Editing a minibinder against a helix-turn-helix protein

The target was a helix-turn-helix protein from Pseudomonadota, possibly one domain of a longer chain. Its binding site combined a helical surface, bearing positive charges and exposed hydrophobic side chains, with neighboring strands and loops.

Target sequence: MLTGAQIRMARGYLNWSVARLEEASGVSATTIKRMEKSEGIPKTMSDKLVDIRRVFEGAGLEFTPENGHAAGVRPRLKPEASSE

Starting binder, 90 residues: SEEAEEAMAAARAAFAELRAASPEEQLRLADQHERELRRRFKSPAAQRAAEDLKNLISNYVRHGDGDIEKIEEGFLNRFLEDIEDEEAEQ

In silico complex, binder last:
């Protein structure tokens, strides 16, 4: 499940407003703001977290788990290198 | 607020230094800037921004991908939004 920090990183990566994420995910702006203020996995919001994650992944992001380092986000695998 | 404006200016300056720094120095400087920002600015928005700056740079260095200038722009825009939301609650 996503942490508040991961949601902040992802939304920043895309340079999306809260309103843009609300429109894409169907999760209210108030809920999104609350998620972003969480110091870990937002509590009691698991269904909405799945929706948020799917939207970010559909926009081309990949979430990396905590594994000896902080959990993060990166662009999904680069598309075909047509400009080689 | 005056503190919020100062925090934004400090965060902008810190990220600009990080963008210009060599990969060898980026992790160390990101950690240093996180600590400094958290020490200087106590608002919840500023605390989150300090954490985000460190995490974004660490993530950028570790994976070696992404566009640091776009990451910077998004970081600053999100911080500004967080500040505005925080001030609206008062």
């Amino acid at each position: 499940m996503l942490t508040g920090a991961q949601i902040r990183m992802a939304r920043g990566y895309l340079n999306w407003s809260v309103a843009r994420l609300e429109e894409a995910s169907g999760v209210s702006a108030t809920t999104i703001k609350r998620m972003e203020k969480s110091e870990g996995i937002p509590k009691t919001m698991s269904d909405k977290l799945v929706d948020i994650r799917r939207v970010f992944e559909g926009a081309g992001l990949e979430f990396t788990p905590e594994n000896g380092h902080a959990a993060g986000v990166r662009p999904r695998l680069k598309p075909e290198a047509s400009s080689e | 607020s005056e503190e919020a404006e100062e925090a934004m200016a400090a965060a902008r300056a810190a990220f600009a230094e990080l963008r210009a720094a060599s990969p060898e120095e980026q992790l160390r400087l990101a950690d240093q800037h996180e600590r400094e920002l958290r020490r200087r600015f106590k608002s919840p928005a500023a605390q989150r921004a300090a954490e985000d700056l460190k995490n974004l740079i660490s993530n950028y260095v570790r994976h070696g991908d992404g566009d640091i200038e776009k990451i910077e722009e998004g970081f600053l825009n999100r911080f500004l939004e967080d500040i505005e939301d925080e001030e609206a609650e008062q």

The binder met this site with helices 3 and 4 and the loop between them. All structures and outcomes were computed, and nothing was measured in a lab. Each trial edited the best binder so far, the incumbent, and the edits were kept only if predicted affinity rose.

Trial 1 made L56E and R62Q in helix 3, and predicted affinity fell. Glu56 still touched the target's Met9, but a charge probably suited that greasy neighbor less than leucine had. Gln62 stayed against the target's His69 without arginine's hydrogen bond.

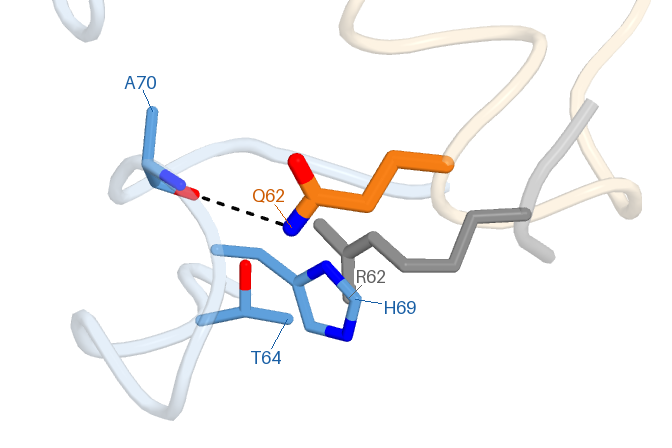
R62Q beside target Thr64, His69 and Ala70, with the old side chain gray, the new one orange and target residues blue. These views use one predicted model apiece and draw its polar contacts as dashes; only those that persist from model to model count as bonds in the text.

Trial 2 combined D52G in helix 3 with K70E, N77Q and R78Q in helix 4, and was predicted to bind far worse. Asp52 had formed a salt bridge with the target's Arg8, which glycine cannot do. The variant could not be placed reliably on the target, so its contacts were unknown.

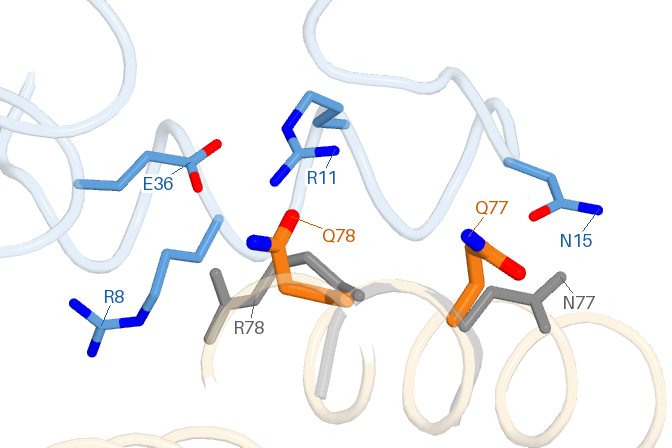
R78Q and N77Q, overlaid on the incumbent's pose, near target Arg8, Arg11, Asn15 and Glu36.

With R78E and D85E in helix 4, trial 3 lowered predicted affinity. Arg78 had sat close to the target's like-charged Arg8 and Arg11 while pairing with its Glu36. Glu78 paired with Arg11 but faced Glu36, perhaps trading one repulsion for another. Position 85 kept its salt bridge to the target's Lys33 and lost the one to Lys37.

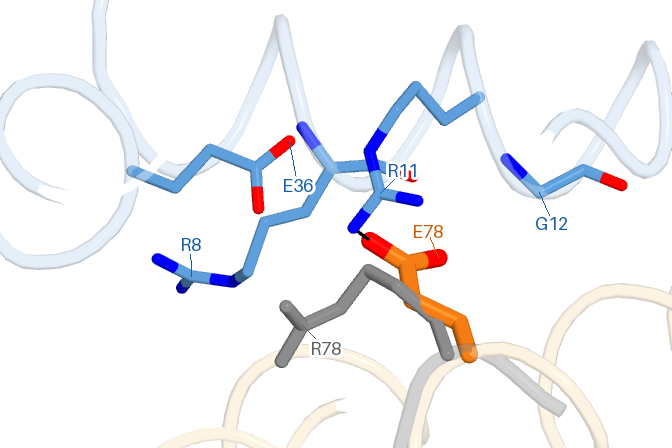
R78E among target Arg8, Arg11, Gly12 and Glu36.

Trial 4 brought E51S, R62F, K70N and R78H, and predicted affinity fell sharply. Ser51 in helix 3 gave up a salt bridge to the target's Arg8, His78 one to its Glu36, and Phe62 a hydrogen bond to its His69. A new hydrogen bond from Asn70 to the backbone of the target's Tyr13 apparently could not compensate.

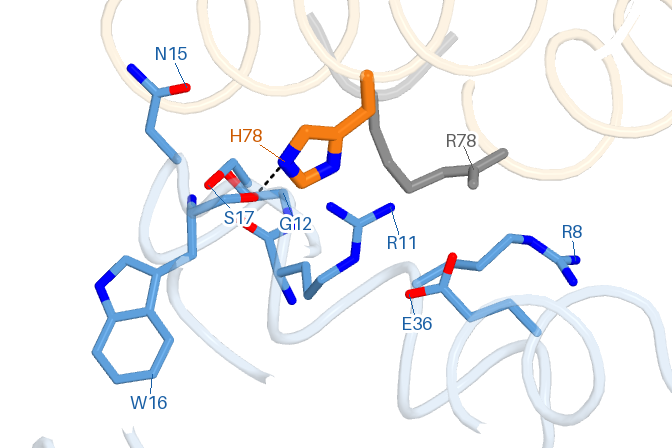
R78H with target residues including Arg8, Arg11 and Glu36.

D52N and I71T, in trial 5, gave a design predicted to bind much worse. Neutral Asn52 lost the salt bridge to the target's Arg8, while the smaller Thr71 in helix 4 only grazed the target's Tyr13, where isoleucine had rested. Either loss could have mattered.

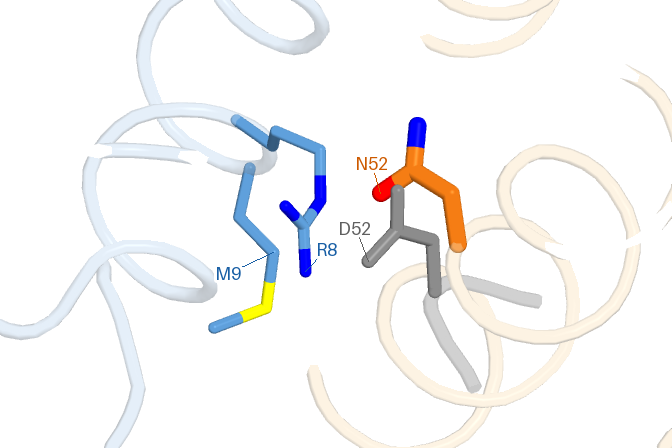
D52N beside target Arg8 and Met9.

Trial 6 paired R62Y with E73K, and predicted affinity rose. Tyr62 lay against the target's His69 without arginine's hydrogen bond, and Lys73 in helix 4 gave up glutamate's hydrogen bond to the target's Asn15. An aromatic ring may suit histidine, and new contacts appeared with the target's Tyr13, Thr64 and Gly72, but neither edit could be credited alone. Both entered the incumbent.

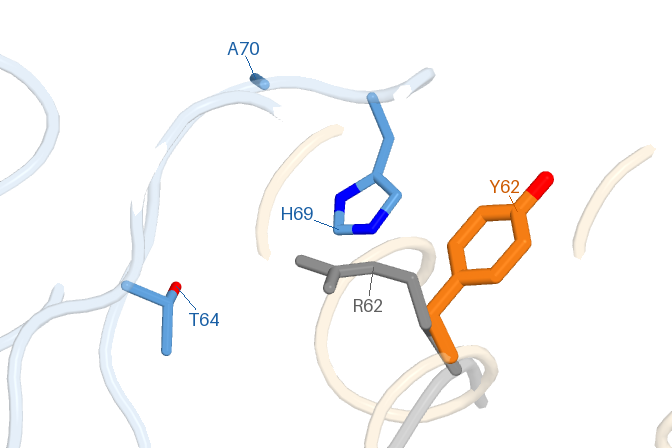
R62Y beside target Thr64, His69 and Ala70.

Trial 7 tried N59S and D85E, with a large fall in predicted affinity. In helix 3, Ser59 preserved a hydrogen bond to the backbone of the target's Val73 but lost asparagine's contacts with its Met9 and Gly72. Glu85 added a salt bridge to the target's Lys37, so the looser fit at 59 seemed the likelier cause.

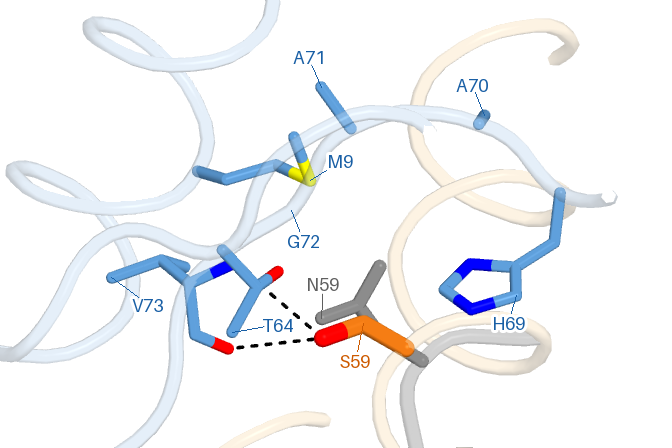
N59S with target residues including Met9, Gly72 and Val73.

The edits of trial 8 were R48Q, L56F, H63Q and R78M, and the result was predicted to bind better. Gln48 in helix 3 and Met78 removed positive charges near the target's Arg8, which gained the binder's Asp82 as a salt-bridge partner while losing Glu51. Phe56 reached beyond the target's Met9 to its Arg8 and Gly12, and Gln63 hydrogen-bonded to its Thr64. Less repulsion and fuller packing may both have helped, and all four edits were carried forward.

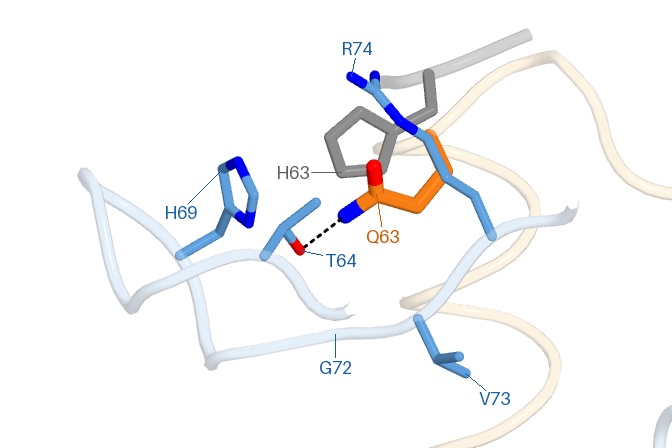
H63Q with target residues including Thr64 and Arg74.

In trial 9, D52Q and I71M sent predicted affinity steeply down. Met71 still leaned on the target's Tyr13, whereas Gln52 touched its Arg8 without a salt bridge. That again suggested a need for the charge at 52.

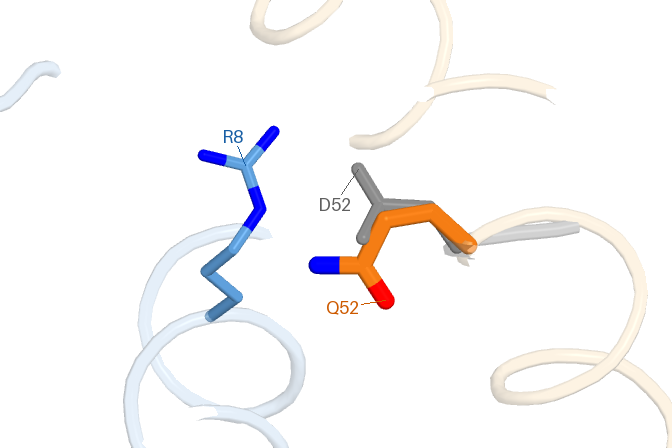
D52Q beside target Arg8.

Trial 10 made Q63R and K70A, and was predicted to bind worse. At the end of helix 3, Arg63 kept the hydrogen bond to the target's Thr64 and added others to the target's backbone, but left its Arg74. Ala70 lost most of lysine's contact with the target's Tyr13. The lost packing may have outweighed the new bonds.

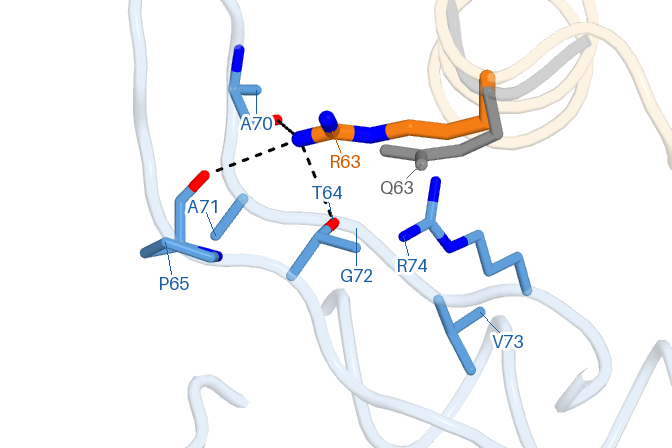
Q63R with target residues including Thr64, Pro65, Ala70 and Arg74.

After F56Y, D65M, I71L and D82T in trial 11, predicted affinity fell. Tyr56 added a hydrogen bond to the backbone of the target's Arg8. In the loop, position 65 moved from the target's Arg74 to its Tyr13 and Val73, and Leu71 stayed against Tyr13. Thr82 in helix 4 lost the salt bridge to Arg8, a plausible but untested cause.

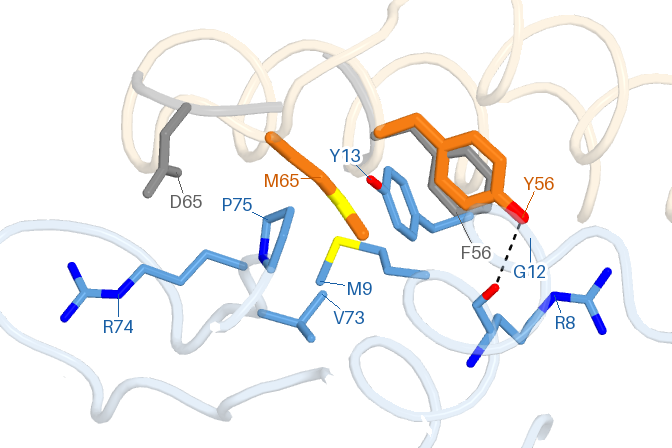
F56Y and D65M with target residues including Arg8, Met9, Tyr13 and Val73.

Trial 12 restored two starting residues through Q48R and Y62R, and the design was predicted to bind worse. Arg48 regained contact with the target's Lys37 but put positive charge back beside its Arg8, probably at a cost. Arg62 touched the target's His69, as tyrosine had, without recovering its original hydrogen bond.

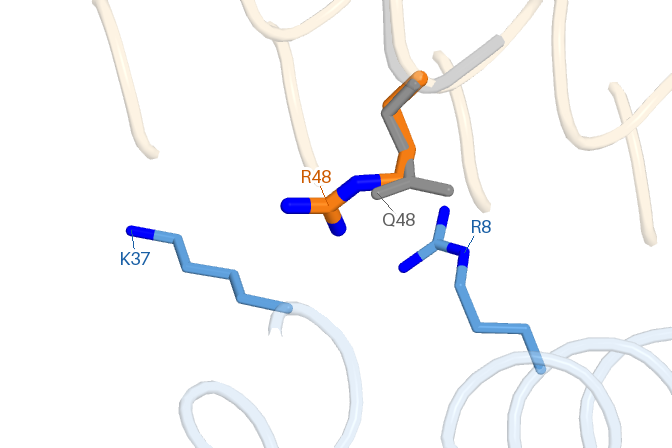
Q48R beside target Arg8 and Lys37.

A20K and D65L followed in trial 13 and raised predicted affinity. Position 20, in helix 1, had no lasting target contact before or after. Asp65 had touched the target's Arg74, while Leu65 spread across its Tyr13, Arg74 and Pro75. Covering that largely hydrophobic patch was the likelier explanation, though the edits were not separated. Both joined the incumbent.

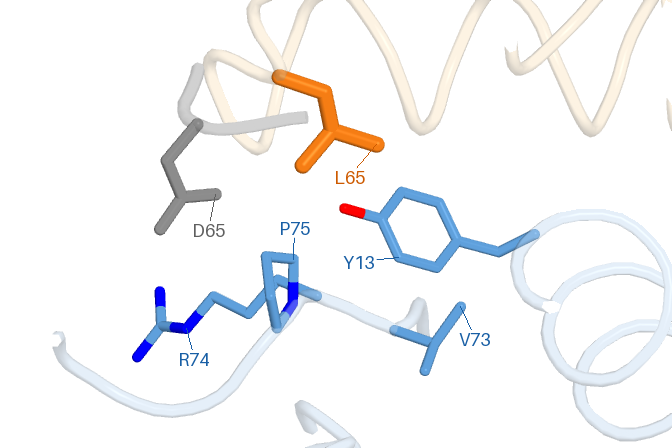
D65L among target Tyr13, Val73, Arg74 and Pro75.

Trial 14 made D52S and N55W, and predicted affinity fell a long way. Trp55 in helix 3 settled against the target's Ala5 and Met9, which asparagine had only brushed. However, Ser52 offered the target's Arg8 a hydrogen bond in place of a salt bridge, and the binder's Ile71 lost contact with the target's Tyr13.

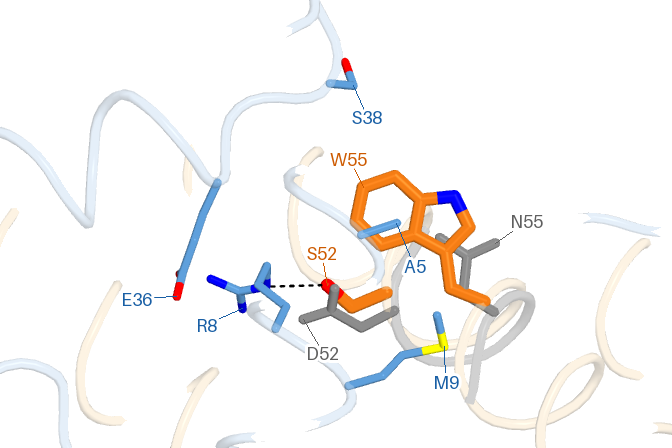
N55W and D52S with target residues including Ala5, Arg8 and Met9.

Trial 15, with Q48E, Y62M, M78V and D85F, was predicted to bind worse. Glu48 gained a salt bridge to the target's Arg8, and Met62 stayed against its His69. Phe85 met the target's Val18 and Lys33, whose salt bridge passed to the binder's Asp82. The short Val78 scarcely reached the target's Arg8, Arg11 and Gly12, perhaps leaving a gap that methionine had filled.

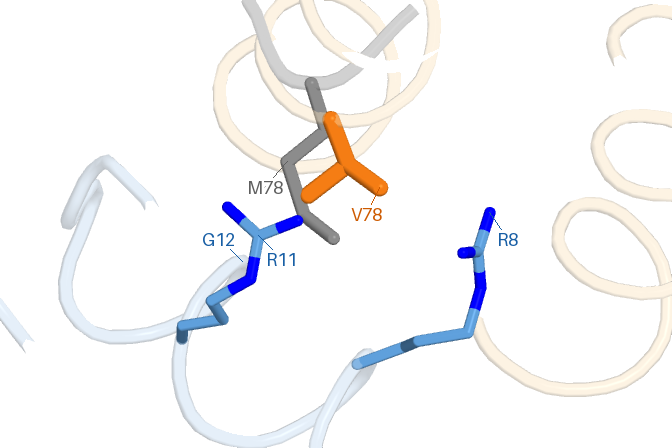
M78V beside target Arg8, Arg11 and Gly12.

For trial 16, D52E, L65V, K70V and M78L gave much lower predicted affinity. Leu78 retained methionine's contacts, but both valines fell short of the target's Tyr13. Glu52 kept the salt bridge to the target's Arg8, yet the binder's Gln48 and Phe56 lost touch with that arginine, hinting that the longer acid disturbed the fit.

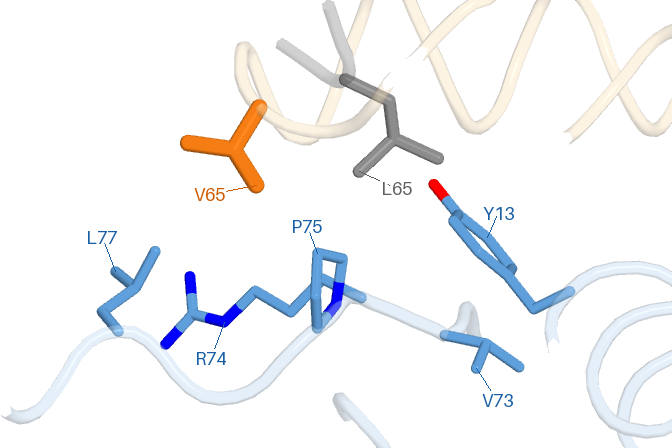
L65V with target residues including Tyr13, Arg74 and Pro75.

Trial 17 made Q48V and Q63Y, and the variant was predicted to bind far worse. Val48 still touched the target's Arg8. Tyr63 gained hydrogen bonds to the target's His69 and Ala70 backbone but abandoned its Arg74, and the binder's Lys70 lost a hydrogen bond to the target's Tyr13 backbone. These exchanges did not clearly explain so large a fall.

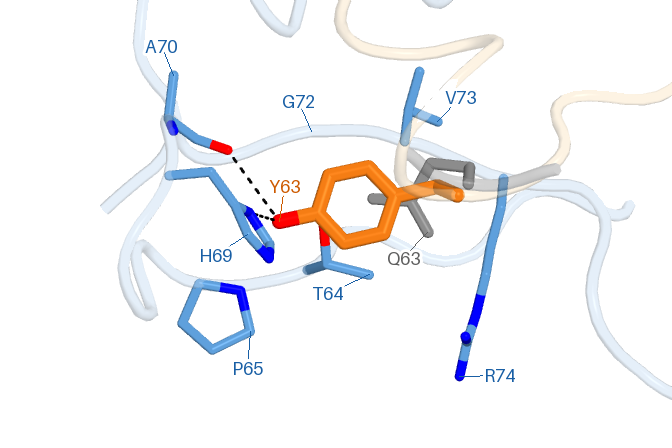
Q63Y with target residues including Thr64, His69, Ala70 and Arg74.

The best design came from trial 13. It carried A20K, R48Q, L56F, R62Y, H63Q, D65L, E73K and R78M, had a confidently modelled interface, and was predicted to bind far better than the start.

Final binder: SEEAEEAMAAARAAFAELRKASPEEQLRLADQHERELRRRFKSPAAQQAAEDLKNFISNYVYQGLGDIEKIEKGFLNMFLEDIEDEEAEQ

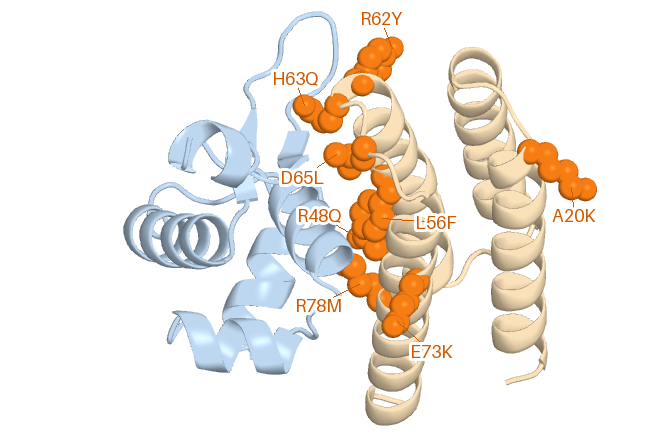
The final complex, with the target pale blue, the binder pale orange and side chains that differ from the start as orange spheres.

Because edits always came in groups, the preferences at single positions remained inferences. Around the target's Arg8, Arg11 and Lys33, the predictions favored a binder with acidic Asp52, Glu81, Asp82 and Asp85, alongside neutral Gln48 and a long, uncharged Met78. Asp52 stood out, since every design that replaced it, even with glutamate, was predicted to bind far worse.

Elsewhere they favored the binder's Phe56 against the target's Met9, Tyr62 against its His69, and Leu65, Lys70 and Ile71 around its Tyr13. The amides of the binder's Asn59 and Gln63 supplied hydrogen bonds to the target's strands. The predictions argued against positive charge near the target's Arg8, an acid against its Met9, smaller side chains at binder positions 59, 65, 70 and 71, valine at 78, and bulky replacements at 63, even ones that added hydrogen bonds.